Researcher: How does a nanobody grip a site where greasy side chains sit among positively charged arginines? The target is a bacterial YciI family protein.

Target sequence: MSRHFLLFYDAAPSYLERRAAHREEHLERAWAAHRRGELVLGGALAEPVDGAVLLFRADGPQVVEEFARKDPYVINGLVTRWRVREWTTVVGETSATPVYPGRPASGDAKRH

Starting nanobody: EVQLVESGGGLVQAGGSLRLSCVASGILVEDNIMAWYRQPPGNERDWVATIVDDAIGYADSVKGRFTVSRDNAKNTLYLQMNSLEPEDTATYYCWDLDNSIWGQGTLVTVSS

Co-folded model of the target and the binder:
Amino acid sequence: MSRHFLLFYDAAPSYLERRAAHREEHLERAWAAHRRGELVLGGALAEPVDGAVLLFRADGPQVVEEFARKDPYVINGLVTRWRVREWTTVVGETSATPVYPGRPASGDAKRH
Amino acid sequence: EVQLVESGGGLVQAGGSLRLSCVASGILVEDNIMAWYRQPPGNERDWVATIVDDAIGYADSVKGRFTVSRDNAKNTLYLQMNSLEPEDTATYYCWDLDNSIWGQGTLVTVSS
């Protein structure tokens, strides 16, 4: 059904200094995407704060690309580069394609 | 091959104007997130402006003085710089965020 995608941002050197001016709009957009069931988790990397990762649930990368293109952080140069990669999640309650240790005799990958 | 070629730099007196051009090949400027950066002598590269579709963001130091535009028929990005100040002296670069490609830069010198 839904697949997972990671949106990677590379932060500009001035990111921490400049984000206050755009952060409310950015967070409003992010929380709206979360309420729609699209954005699962998002946050800045630490030590150093040189990027961010946002986990999306969507049927394709287009929802994620649209988020980035309209993000005030991208439009206002706080992000110098972004990339979208599909993430084949296999572990965790919310993984898209769970794989458990041990294989069933029928060859099925999922077993509880 | 993606190439970005800047031109239009030169020597100008304070209060003057210049228009920079960035001619692209291998990509369409209308389909990519494009930006202008500048590197003052002896300093790091600073963000100037970004254009994404119809949205444009400007650095605070250039707002109201600089204008970004595109001519899609010529596959060219422009930076109109008005009311130039000596602190605008820098090498100006065109940046394709989607492909992480820089142009060669064009030098702008603003004399007092």

Modeller: It has to cover nonpolar surface while accommodating those charges. All structures and binding effects here come from computed models, not measurements. Numbering runs sequentially along each chain, without an antibody scheme, and every substitution is in the binder.

Researcher: I56T changes a CDR2 residue that grazes target Ile75. What's the predicted effect on binding?

Modeller: Positive, so it becomes the current lead. Thr56 still grazes Ile75, while binder Val52 loses its contact there. These contacts don't explain the gain.

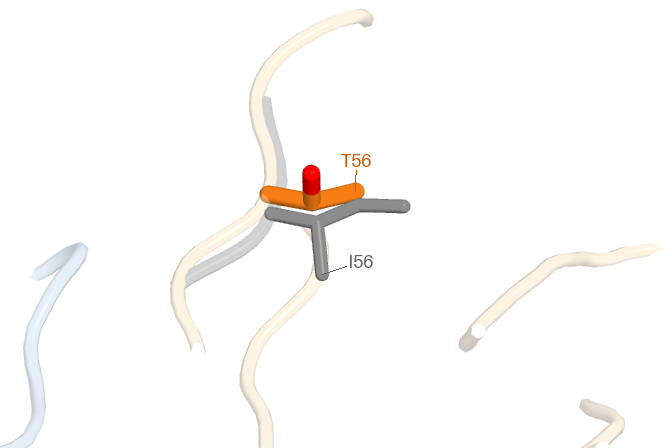
I56T, with no target residue near enough to draw; close-ups show old side chains gray, new ones orange and target residues blue. The close-ups each come from a single predicted structure, whose polar contacts are dashed; the discussion ignores those that don't recur across predictions.

Researcher: In CDR3, Leu97 rests against target Thr80 and Trp82. Does L97F enhance predicted binding?

Modeller: No, it's greatly diminished. The ring adds target Val74 and Arg81, and binder Val52 regains Ile75, so extra contact alone doesn't ensure a better fit.

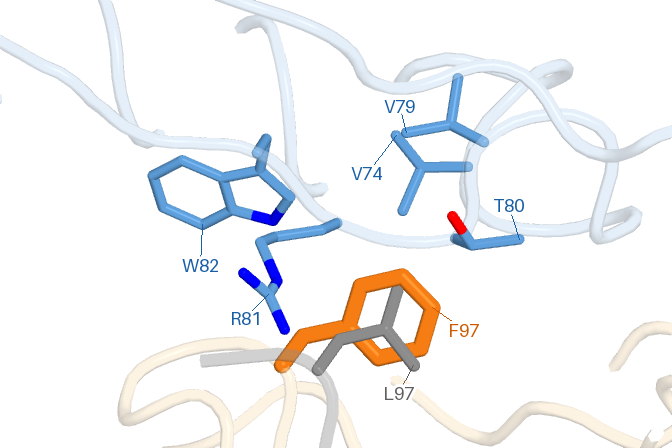
L97F with target Val74, Thr80, Arg81 and Trp82.

Researcher: Asp31 in CDR1 hydrogen-bonds through its backbone to target Arg69, and Ser100 in CDR3 touches target Arg81. Is modelled binding preserved with D31V+S100R?

Modeller: No, it's sharply reduced. Val31 keeps the backbone bond, but Arg100 puts positive charge beside Arg81. Repulsion is plausible, though losing Asp31's charge could also matter.

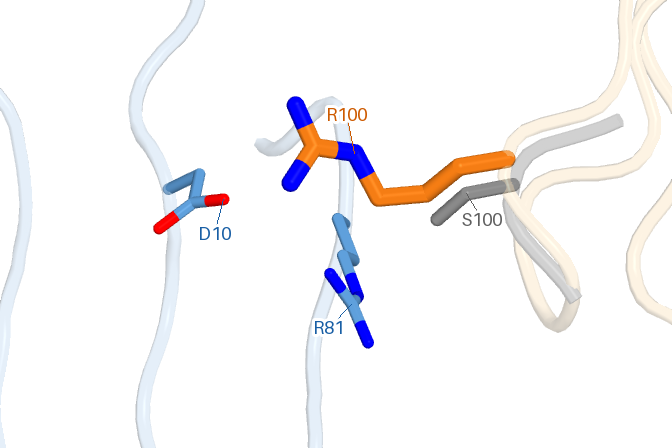
S100R with target Asp10 and Arg81.

Researcher: What's the predicted effect of L97Y, replacing the leucine against target Thr80 and Trp82?

Modeller: Negative. Tyrosine keeps both, adds target Arg81 and hydrogen-bonds to the backbone of target Val79; binder Val52 regains Ile75. The bond may not repay the cost of accommodating a polar ring.

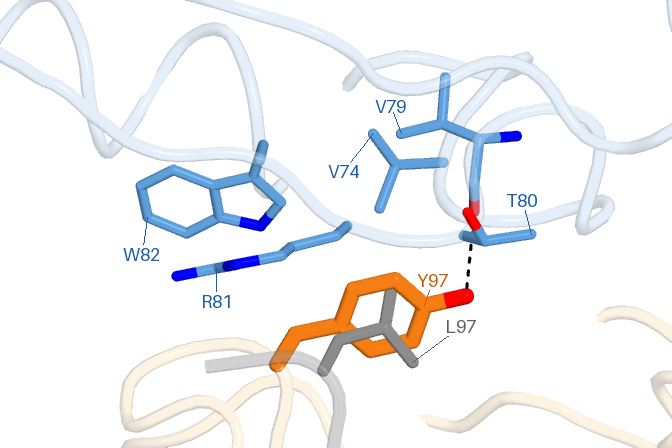
L97Y with target Val79, Thr80, Arg81 and Trp82.

Researcher: Does S100Q, replacing the serine against target Arg81, enhance computed binding?

Modeller: Yes, and it joins I56T in the current lead. Gln100 keeps Arg81 and hydrogen-bonds to the backbone of target Thr80, while binder Trp95 loses its bond to that backbone. A long, neutral amide probably suits this strand, offering reach without repelling arginine.

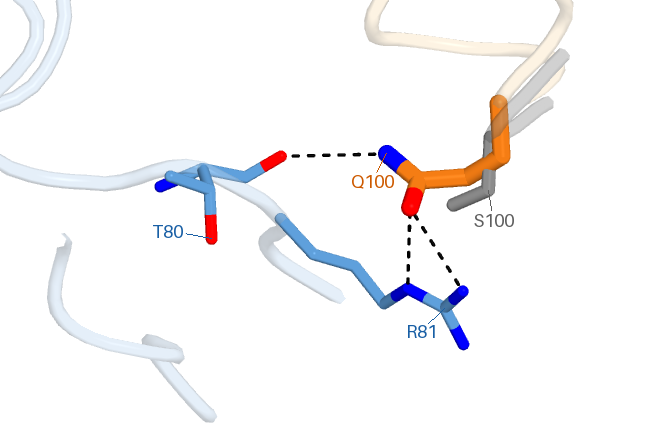
S100Q with target Thr80 and Arg81.

Researcher: In CDR2, Val52 contacts target Arg69, and Gly57 brushes target Ile75 and Asn76. Is predicted binding preserved with V52Q+G57M?

Modeller: No, it falls steeply, and the binder can't be placed reliably. Both side chains grow, so crowding is possible, but neither can be singled out.

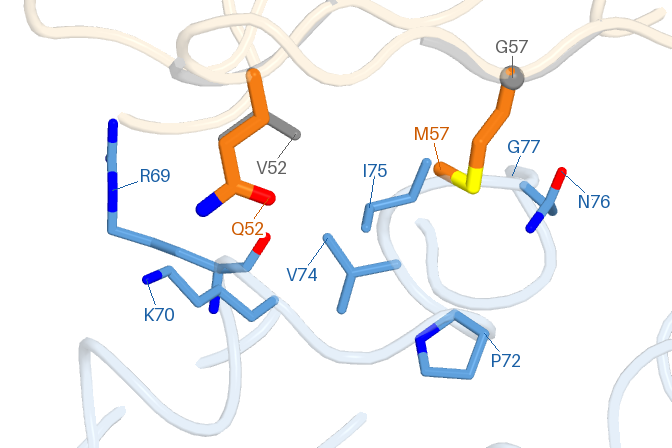
V52Q+G57M laid onto the earlier design's pose, with target Arg69, Ile75 and Asn76.

Researcher: Leu28 in CDR1 has no lasting target contact, and Ala55 in CDR2 touches target Ile75. What's the expected effect of L28N+A55M?

Modeller: Neutral, so the current lead stays. Asn28 makes no lasting contact either. Met55 keeps Ile75 and reaches target Lys70, suggesting room for a longer side chain.

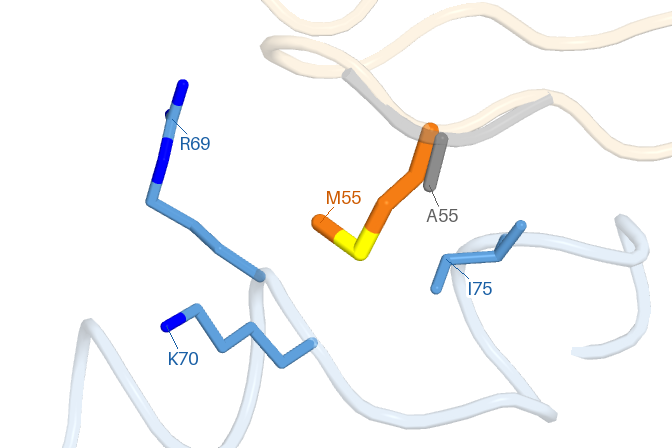
A55M with target Arg69, Lys70 and Ile75.

Researcher: Does L97I, reshaping the leucine against target Thr80 and Trp82, enhance modelled binding?

Modeller: No, it's diminished. Isoleucine touches Thr80 and Arg81 but loses Trp82. Branching nearer the backbone may keep it from that nonpolar ring.

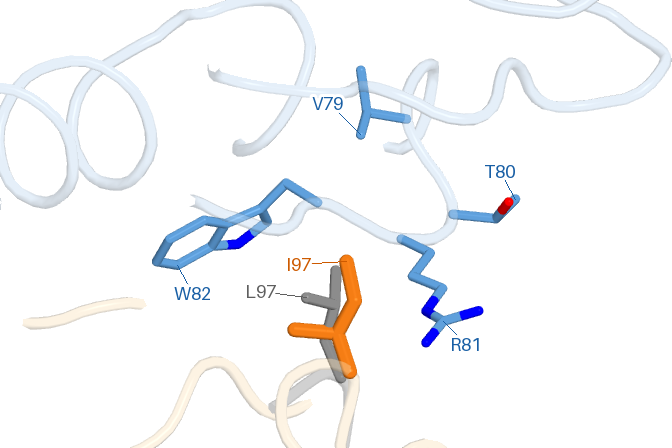
L97I with target Thr80, Arg81 and Trp82.

Researcher: Thr50 in CDR2 lies against target Ile75, while Gln100 engages target Thr80 and Arg81. Is predicted binding preserved with T50M+Q100V?

Modeller: No, it's much reduced, with no dependable binding arrangement. Valine lacks the hydrogen-bonding amide, and methionine may crowd Ile75; either could be responsible.

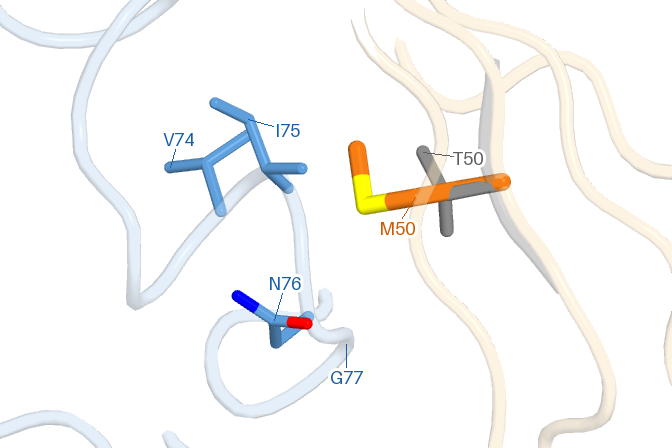
T50M laid onto the earlier design's pose, with target Val74, Ile75 and Asn76.

Researcher: What's the predicted effect of G57E, at the glycine skimming target Ile75 and Asn76?

Modeller: Strongly negative, leaving the binder's placement uncertain. Perhaps a long side chain doesn't fit here, or the binder needs glycine's backbone flexibility.

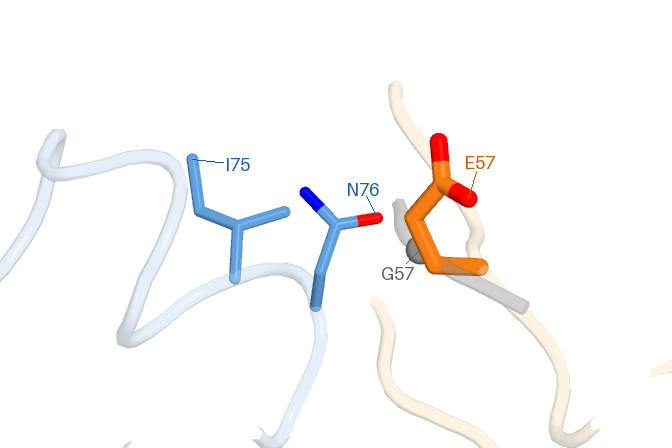
G57E with target Ile75 and Asn76.

Researcher: Q100N shortens the residue that bonds to target Thr80 and touches target Arg81. Is computed binding enhanced?

Modeller: No, it's greatly diminished. Asn100 holds no consistent target contact. With one methylene fewer, the same amide probably can't reach the strand.

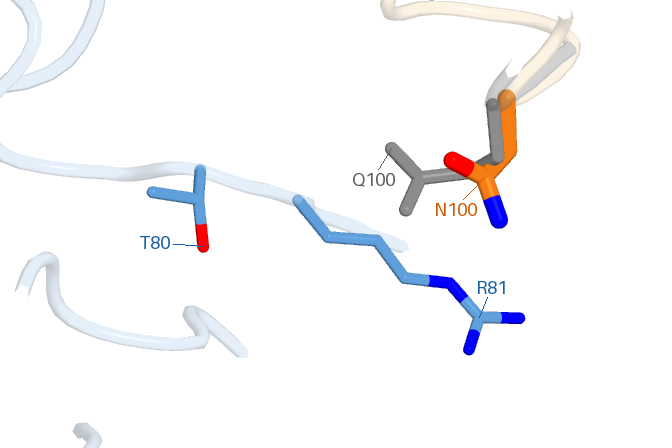
Q100N with target Thr80 and Arg81.

Researcher: Glu30 in CDR1 has no stable target contact, and Leu97 meets target Thr80 and Trp82. Is predicted binding preserved with E30Q+L97F?

Modeller: Preserved and improved, so both enter the current lead. Gln30 still makes no stable contact, while Phe97 spreads across target Val79, Thr80, Arg81 and Trp82. L97F fared badly earlier, without Gln30 or Gln100. Its surroundings may now suit the ring, but neither new substitution can take sole credit.

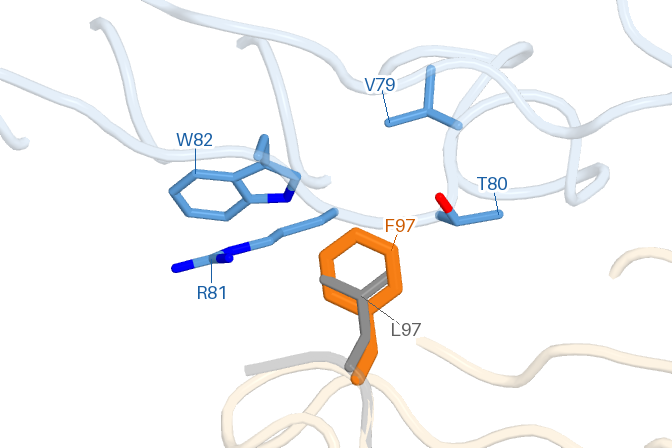
L97F with target Val79, Thr80, Arg81 and Trp82.

Researcher: What's the expected effect of A55S, at the alanine against target Ile75?

Modeller: Neutral, and alanine stays. Serine keeps that contact. Together with the methionine variant, this suggests a tolerant position.

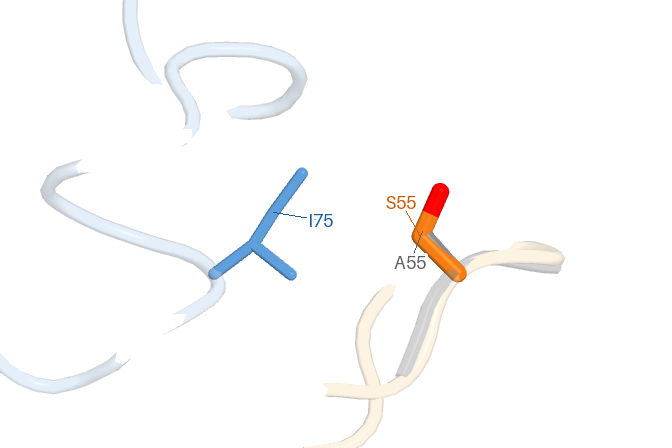
A55S with target Ile75.

Researcher: Asp53 in CDR2 forms a salt bridge with target Arg69. Does D53E enhance modelled binding?

Modeller: No, it's essentially unaltered, so aspartate stays. Glu53 pairs with target Arg69 and Lys70 but approaches the negatively charged target Glu66. Binder Ile33 and Asp98 also gain contacts with Arg69, and Phe97 with target Val74. Repulsion may offset these additions.

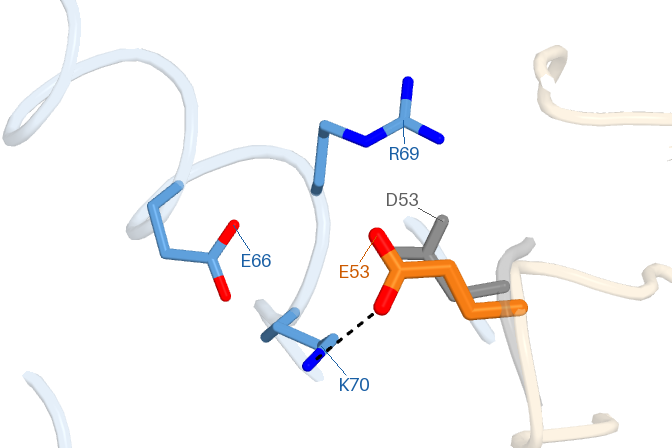
D53E with target Glu66, Arg69 and Lys70.

Researcher: Is predicted binding preserved with D53V, replacing that aspartate paired with target Arg69?

Modeller: No, it drops sharply, and no reliable pose emerges. Valine can't form a salt bridge. Since glutamate is tolerated, negative charge seems more important here than exact length.

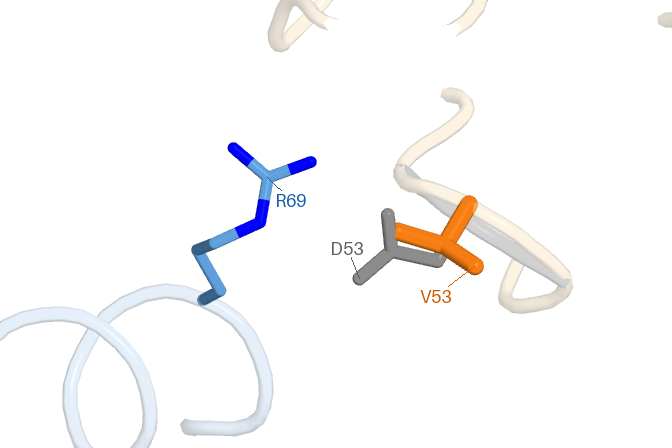
D53V laid onto the earlier design's pose, with target Arg69.

Researcher: Thr50 contacts target Ile75, and Gly57 barely reaches target Ile75 and Asn76. What's the predicted effect of T50F+G57Q?

Modeller: Strongly negative, without a trustworthy pose. Added bulk near Ile75 may be the trouble, though the two effects can't be separated.

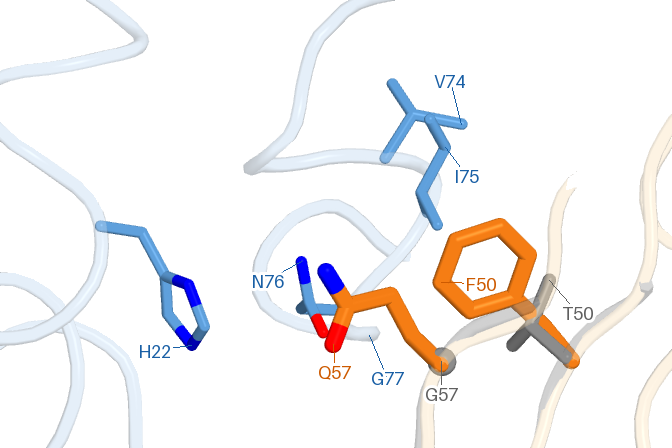
T50F+G57Q laid onto the earlier design's pose, with target Val74, Ile75 and Asn76.

Researcher: Which design is best overall?

Modeller: The one carrying E30Q+I56T+L97F+S100Q. Its predicted binding is far better than the starting nanobody's, and its interface is modelled with confidence.

Final sequence: EVQLVESGGGLVQAGGSLRLSCVASGILVQDNIMAWYRQPPGNERDWVATIVDDATGYADSVKGRFTVSRDNAKNTLYLQMNSLEPEDTATYYCWDFDNQIWGQGTLVTVSS

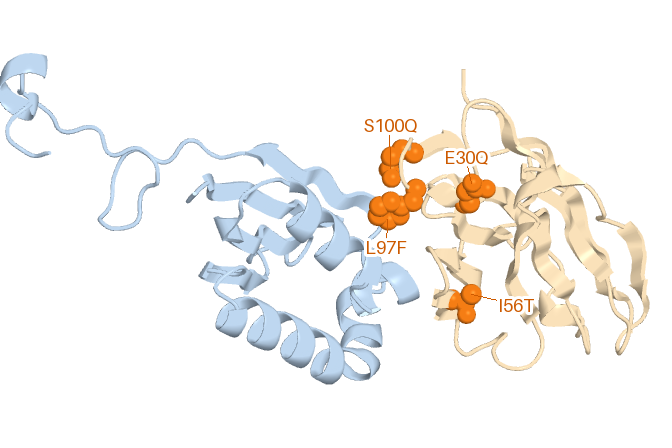
The final complex, with the target pale blue, the binder pale orange and side chains differing from the start as orange spheres.

Researcher: What does this target want from a binder?

Modeller: The predictions favor an acidic side chain at binder position 53 for target Arg69, and a long, neutral amide at 100 for the backbone of target Thr80. At 97 they favor nonpolar contact reaching target Trp82, with phenylalanine succeeding only alongside Gln30 and Gln100. Threonine is preferred to isoleucine at 56, while 55 seems permissive.

The modelled interface also rests on binder Ile33 against target Trp82, framework Trp47 against target Arg18, Asn76 and Gly77, Thr50 against target Ile75, and Val52 and Asp31's backbone at target Arg69.

The predictions argue against replacing Gly57 with a long side chain, shortening Gln100, or putting valine at 53. Bulk at 50 or 52 and positive charge at 100 also look risky, although those appear only in paired substitutions.